The binder covered a patch on a DUF3168 domain-containing protein from the Terrabacteria group, made up of a helix near the N-terminus, the loop and acidic residues that follow it, and a second helix from further along the chain. The binder was an antibody Fv, and residue numbers run sequentially along each chain. All structures and outcomes here were computed rather than measured, with changes in binding judged by how a structure prediction model rated each variant's interface.

Target sequence: MILDDIKSFIVQNALADESVIKYDYDSAKGEDLLLLTLCDNIPCDLAMRSRVRITVKFSDLKLTRDTCFALYNLLFPEDNFQKAIVVNGKTMHIKLNQGPYFADKDPSKRHGYVLDITVTYNR

Starting design: VH: EVHLQQSGPELVKPGASVKMSCKTSGYTFELYSMHWMKQSHGKSLEWIGGIFPKNGEITYNQKFKVRATLTVGRSSSTAYMDLRSLTSEDSAVYYCVRARGLDIGIFDVWGAGTTVTVSS VL: DIVLTQSPGSLTVSLGQRATISCRASESLYSRFFDDLHWYQQKPGQSPKLLIYRASTLAFGIPARFNGSGSGTDFALTINPVEADDVATYFCQQGSKSPATFGGGTKLEIK

The predicted pose of the binder on its target:
Amino acid sequence: MILDDIKSFIVQNALADESVIKYDYDSAKGEDLLLLTLCDNIPCDLAMRSRVRITVKFSDLKLTRDTCFALYNLLFPEDNFQKAIVVNGKTMHIKLNQGPYFADKDPSKRHGYVLDITVTYNR
Amino acid sequence: EVHLQQSGPELVKPGASVKMSCKTSGYTFELYSMHWMKQSHGKSLEWIGGIFPKNGEITYNQKFKVRATLTVGRSSSTAYMDLRSLTSEDSAVYYCVRARGLDIGIFDVWGAGTTVTVSS
Amino acid sequence: DIVLTQSPGSLTVSLGQRATISCRASESLYSRFFDDLHWYQQKPGQSPKLLIYRASTLAFGIPARFNGSGSGTDFALTINPVEADDVATYFCQQGSKSPATFGGGTKLEIK
């Protein structure tokens, strides 16, 4: 599952503990959250193309922003949008769709930053 | 709850080897690197090295590289350190420590330590 | 290797006072968008416990009376107010460059 590989990348780059990383919907009930949402998943020949929204919602706004931007800079070093990354032996080609950007505050009053990407990888 | 259970104390003679274990629970073992620290009585901590369980990659402190061997048992979620050619200067408490991140990382969960005593 | 110099070596304070512990690095610890300086508490007879990571972020379950500050080469741990449970040795540690290195420790005692 592609979300597992993205989670591994996040933990392996010391951006968040696995306990705050959740899939698909906000189950954190106001606690710190890094949410991975699979927005689209399309087979393309021998590959998959997955659209993933990464939402960081920590109680500390500075940490929320810094985490999201650190992730952006790790995925797109020196603004190179075509560089592949390797996680757990899987090569992933990452394209930026949108972000990092500030998201509207939710009922828990956590501030959110969003990074929206497309990941292409072999099935 | 994340827990690191270290093996019991060791009393050994100079020149011997010791292999200590660190059994983990409460987290996904393969997502985090495991590190080992030495603390001699009344002194600060020294980093020995770290191993990433998923692929077996190891980074050693050069000071310990010749005498230390780090391994993991992935199916048992257990990390091991083998320390060879012991001298009295190796008498210390040895900690296993979970880290977030590759390379060094952030040492967020510590075992209780294994005391090694080297005596003639 | 990066050398971390802690001061003071020991510190005696009264309950309710502020304690400040300094850590100075031999080179900048700014790496990968963070200052890779971490603080640990070691109570007598116990293993170390992570207090603060990346200079200023409180670890899970650590009370807000612990505060980390600084950047680059100069960092501080502040405990305010000091409580009886804070009797321990405190270590800074850098994760910026291999090998990981620790400061010499600061022993906190209560009058």

At the start, VH lay over the target's S8, V11, Q12, A14, D17 and E18, while VL met A14, L15, L63, A70 and N73. Below, binder residues carry a VH or VL label, and unlabelled residues belong to the target.

## Round 1

VH Y27S + R98Q + G101K with VL F34Y underperformed the starting design in silico by a wide margin. The variant could not be placed reliably. Originally, VH Y27 grazed E18, VH R98 formed a salt bridge with D17, the VH G101 backbone hydrogen-bonded to V11, and VL F34 rested against L15 and A70. Losing the charge pair may have hurt, but no substitution could be singled out.

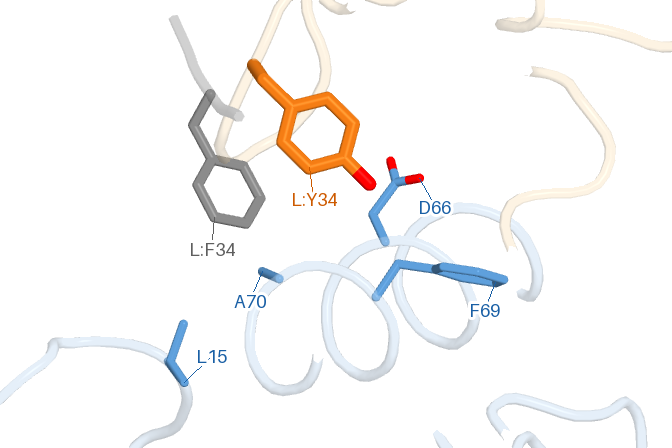
VL F34Y near L15, D66, F69 and A70, with the old side chain gray, the new one orange and target residues blue. The close-ups each come from a single predicted structure, whose polar contacts are dashed; the text follows the consensus of the predictions, so the two can differ.

## Round 2

VH R100L + L102N with VL T57F outperformed the starting design in silico and became the current lead. In CDR-H3, VH R100 had lain against A14 and D17, whereas leucine met V11, A14 and A16, a plausibly better match for these nonpolar residues. VH N102 kept the backbone hydrogen bond and packing with Q12. In CDR-L2, VL F57 added K62 to threonine's contact with L63, and elsewhere VL F34 reached D66. The credit belonged to the set as a whole.

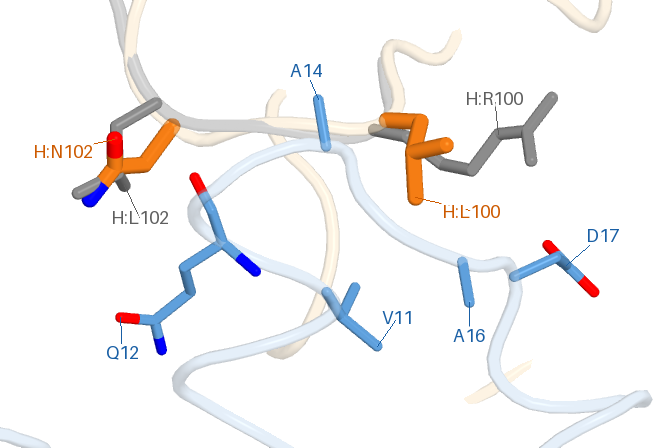
VH R100L + L102N beside V11, Q12, A14, A16 and D17.

## Round 3

VH N102S performed on a par with the current lead in silico and was not kept. Serine preserved both contacts with Q12 and added a hydrogen bond to its backbone, to no evident benefit. Leucine, asparagine and serine all made the same main-chain bond, suggesting that it mattered more than the side chain.

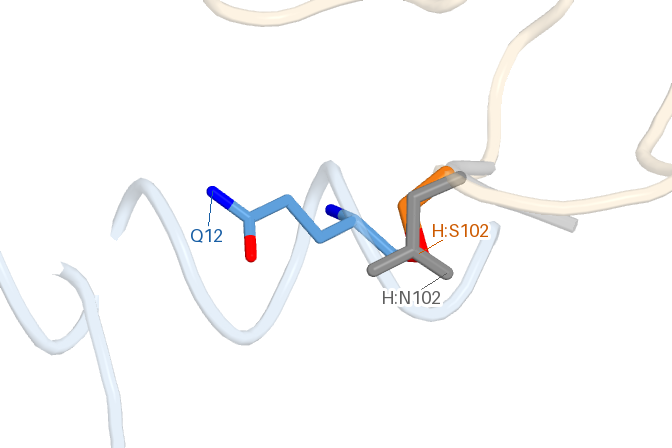
VH N102S next to Q12.

## Round 4

With VL R32F + R54G + F57E, the design badly underperformed the current lead in silico. No dependable binding arrangement emerged. VL R32 had only brushed N13, but VL R54 had hydrogen-bonded to the A14 backbone, which a glycine has no side chain to reach. Glutamate also replaced the VL F57 ring against K62 and L63. Either loss could have contributed.

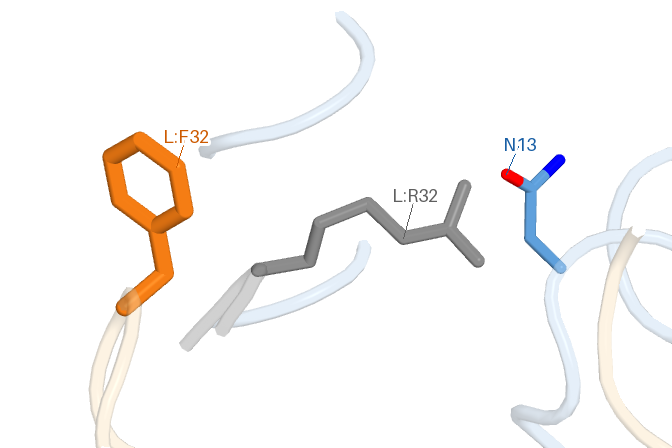
VL R32F near N13, with the variant laid onto the earlier design's pose.

## Round 5

VH F52L + L100F with VL F34Y + R54N also underperformed heavily in silico, leaving the complex too uncertain to read. The substitutions altered VH F52 against Q12, VH L100 against V11, A14 and A16, VL F34 against D66 and A70, and VL R54 at A14. Crowding by the larger side chains was one possible cause among several.

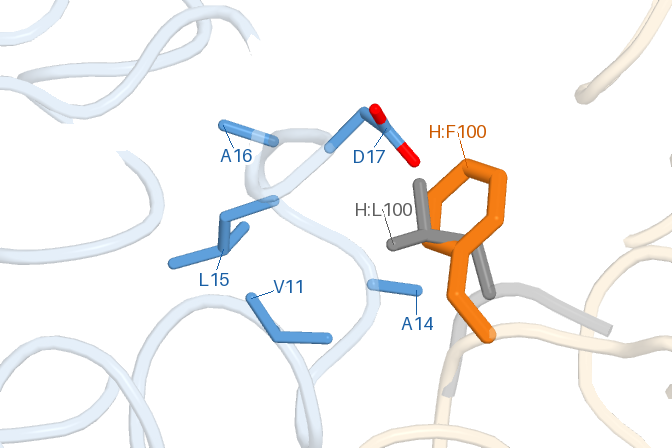
VH L100F among V11, A14, L15, A16 and D17.

## Round 6

On its own, VH T28R sharply underperformed the current lead in silico. This CDR-H1 threonine had hydrogen-bonded to E18 through both backbone and side chain, and with arginine the model found no convincing placement. A positive charge beside a glutamate looks attractive, but the site probably needed a short hydroxyl-bearing side chain at close range.

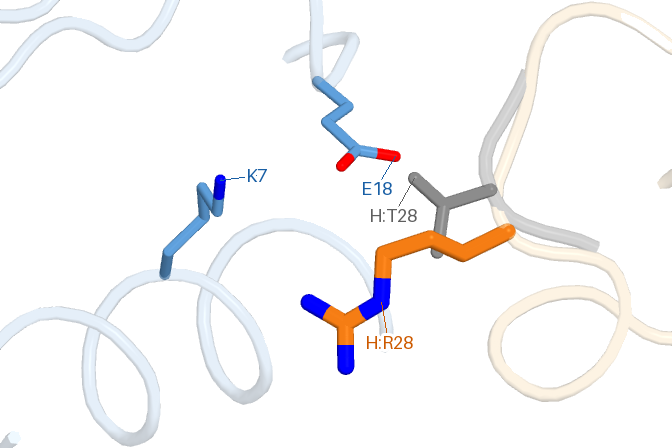
VH T28R near K7 and E18.

## Round 7

VL F34V underperformed in silico, again by a large margin. The CDR-L1 phenylalanine had leaned on D66 and A70, whereas valine made no lasting contact, and neighbouring VL F33 lost A70 too. Valine is hydrophobic but was presumably too short to reach this helix.

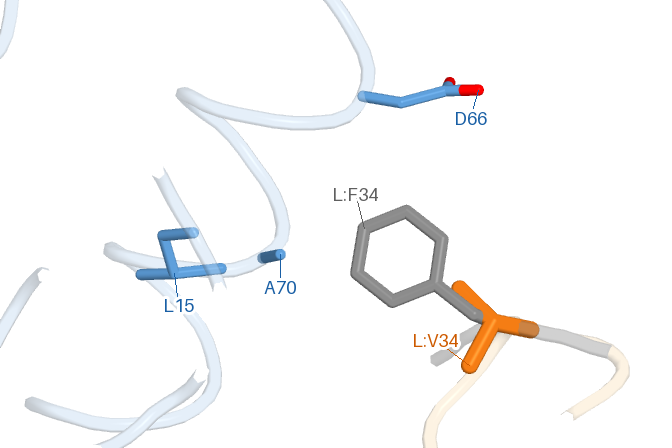
VL F34V facing L15, D66 and A70.

## Round 8

The combination VH T28V + K54T + R98N + D108L greatly underperformed the current lead in silico. Its position on the target was unresolved. It removed the VH T28 hydroxyl at E18 and the VH R98 salt bridge to D17, and shortened VH K54, which had touched N88. Removing the negative charge of VH D108 near D17 might have eased repulsion, but any such benefit was hidden.

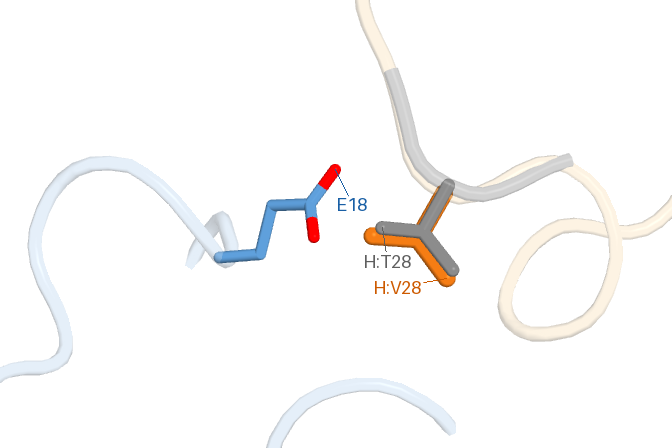
VH T28V near E18, with the variant laid onto the earlier design's pose.

## Round 9

VL F57Y outperformed the current lead in silico and took its place. Phenylalanine had simply rested against K62 and L63. Tyrosine kept the L63 packing and hydrogen-bonded to K62 and D66. The added hydroxyl likely explained the gain, since it suits a hydrophobic spot bordered by charged residues.

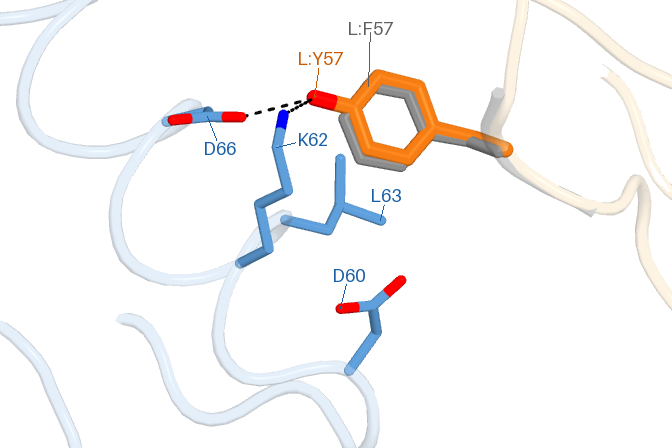
VL F57Y with D60, K62, L63 and D66.

## Round 10

Substituting VH G101S produced a design that strongly underperformed the current lead in silico. Glycine's backbone hydrogen bond to V11 disappeared, and serine only skimmed V11, Q12 and A14. VH L100 gained a backbone bond to A14 but lost V11 and A16, while VL F33 lost A70. Apparently even a small side chain disturbed the fit of CDR-H3.

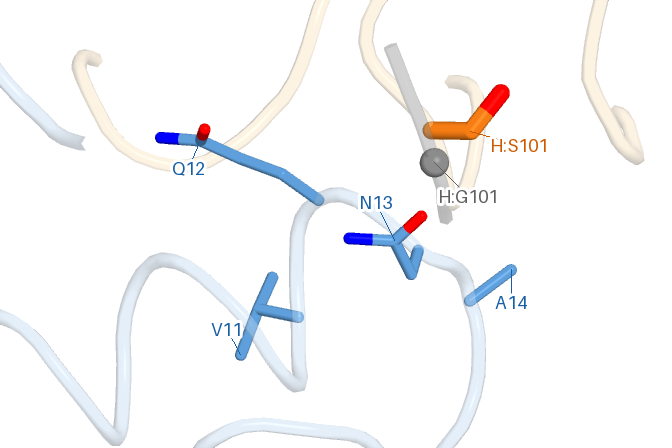
VH G101S beside V11, Q12, N13 and A14.

## Round 11

VH E30T matched the current lead in silico and was left behind. Neither residue at this CDR-H1 position had a sustained contact with the target, which fits the neutral result. VL F33 lost its A70 contact at no apparent cost.

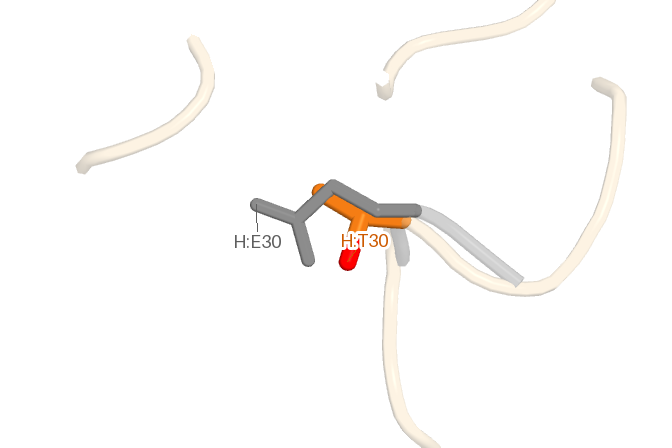
VH E30T, with no target residue close enough to be drawn.

## Round 12

Together, VH L31W + K54G and VL D36E + Y57F outperformed the current lead in silico, and all were carried forward. VH W31 kept leucine's contacts with S8 and E18 and spread onto K7 and V11, while VH Y32 gained a hydrogen bond to E18. VH G54 gave up N88, and VL position 36 stayed clear of the target. VL F57 lost tyrosine's hydrogen bonds but lay against D60, K62 and L63.

Tryptophan's broad ring was a plausible source of the gain, though it was never tested alone. The result did not show that phenylalanine was better than tyrosine at VL position 57.

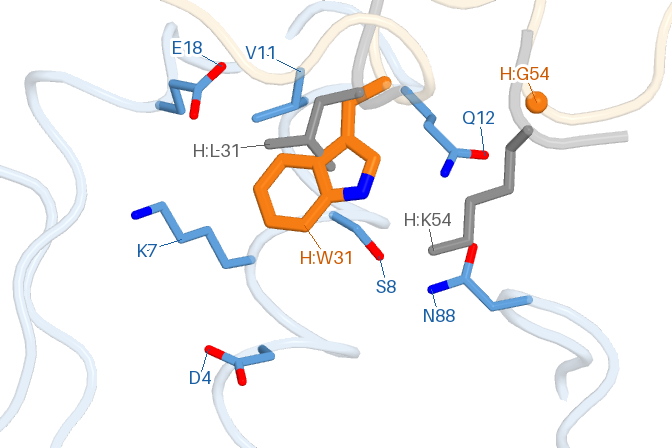
VH L31W + K54G with D4, K7, S8, V11, Q12, E18 and N88.

## Round 13

VH F52H + R98N + G101K underperformed the current lead severely in silico. The predicted complex was unreliable, so only the former contacts could be read: VH F52 with Q12, VH R98 with D17 and VH G101 with V11. Given the serine result in round 10, lysine at VH position 101 was a likely contributor.

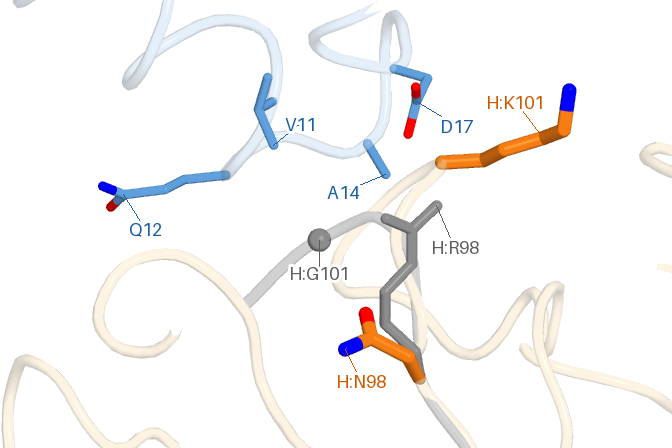
VH G101K + R98N near V11, Q12, A14 and D17, with the variant laid onto the earlier design's pose.

## Round 14

VL F33W came out about level with the current lead in silico and was not adopted. Phenylalanine had covered A70, N73 and L74, and tryptophan retained only A70 and N73. The larger ring seemed to be tolerated without finding more surface.

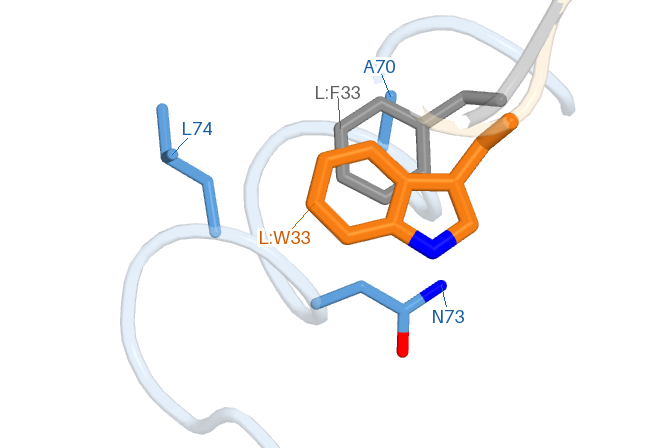
VL F33W against A70, N73 and L74.

## Round 15

For VH Y32L with VL R32Q + F57L, the result was a large underperformance in silico, with no trustworthy docking. VH Y32 had nestled against V11 and E18 and hydrogen-bonded to D17 and E18, bonds that a leucine side chain cannot make. VL R32 had merely grazed N13 and L74, while VL F57 had covered D60, K62 and L63. Losing either ring may have mattered.

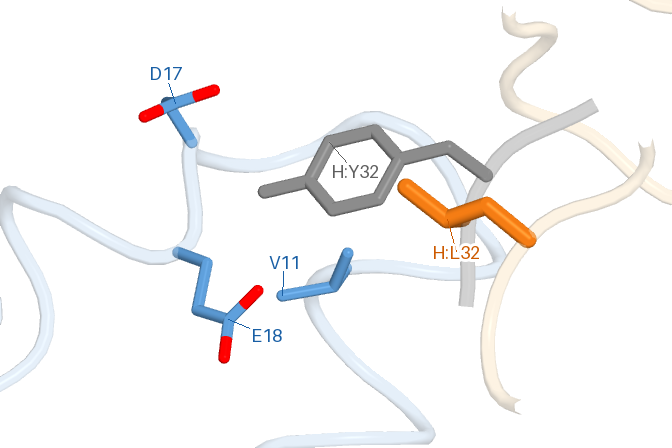
VH Y32L near V11, D17 and E18.

## Round 16

VH F52P underperformed the current lead in silico, though less drastically. Proline lost this CDR-H2 position's contact with Q12. A VH Y32 hydrogen bond to E18, the VH G101 bond to V11 and the VL F57 contact with D60 also vanished, suggesting that the whole Fv had shifted a little.

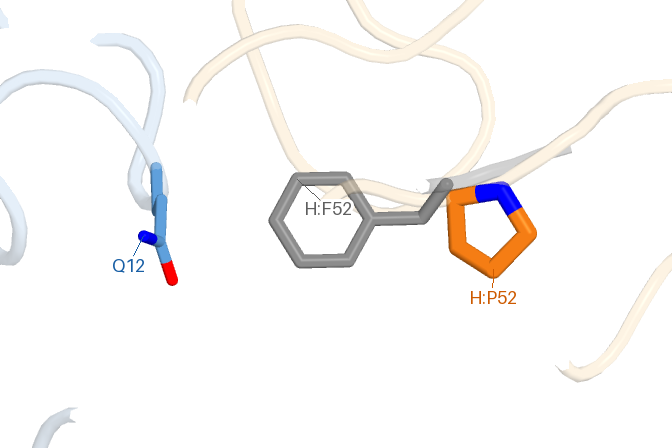
VH F52P near Q12.

## Round 17

VH R98K substantially underperformed the current lead in silico. Lysine kept the positive charge but hardly reached D17, and VH L100 came away from V11, A14 and A16. Arginine's longer reach and forked guanidinium group probably secured the salt bridge and helped seat CDR-H3.

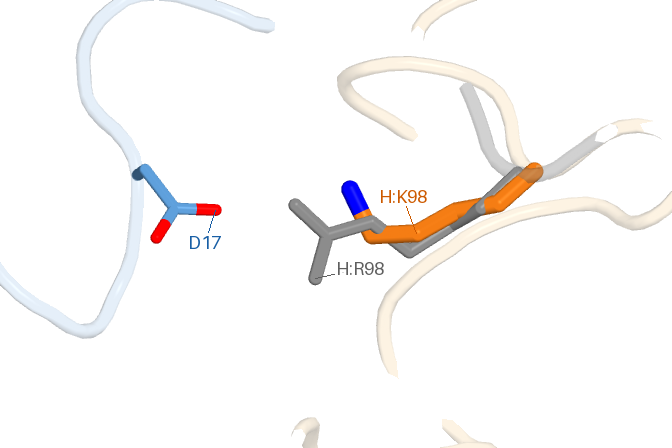
VH R98K near D17.

## What the target wants

The best design came from round 12 and far outperformed the start in silico, with a confidently predicted interface. It carried VH L31W + K54G + R100L + L102N and VL D36E + T57F.

Final design: VH: EVHLQQSGPELVKPGASVKMSCKTSGYTFEWYSMHWMKQSHGKSLEWIGGIFPGNGEITYNQKFKVRATLTVGRSSSTAYMDLRSLTSEDSAVYYCVRALGNDIGIFDVWGAGTTVTVSS VL: DIVLTQSPGSLTVSLGQRATISCRASESLYSRFFDELHWYQQKPGQSPKLLIYRASFLAFGIPARFNGSGSGTDFALTINPVEADDVATYFCQQGSKSPATFGGGTKLEIK

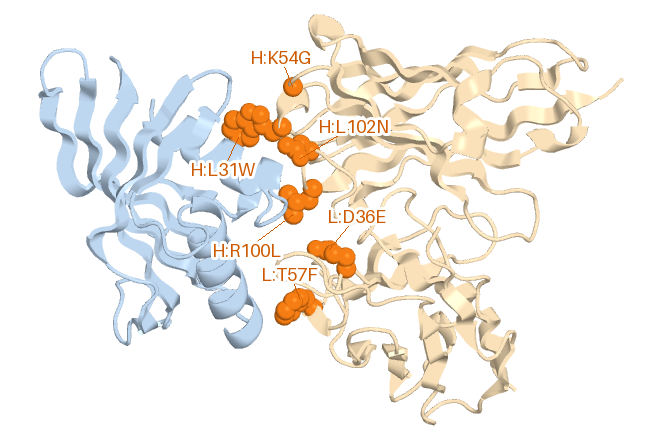
The whole final complex, with the target pale blue, the binder pale orange and side chains that differ from the start as orange spheres.

At D17 and E18, the predictions favored precisely placed polar partners: arginine at VH 98, threonine at VH 28 and, less directly tested, tyrosine at VH 32. Along K7 to A16, they favored glycine at VH 101 and phenylalanine at VH 52. Tryptophan at VH 31 and leucine at VH 100 also fitted there, although each arrived with other substitutions. VH 102 bonded through its backbone and accepted asparagine or serine, while VL R54 held the A14 backbone.

Around the second helix, the predictions favored aromatic rings: phenylalanine at VL 34, phenylalanine or tryptophan at VL 33, and tyrosine or phenylalanine at VL 57, where tyrosine won the only direct comparison. They argued against adding a side chain at VH 101, shrinking VL F34, putting proline at VH 52, or relying on positive charge alone to engage D17 and E18.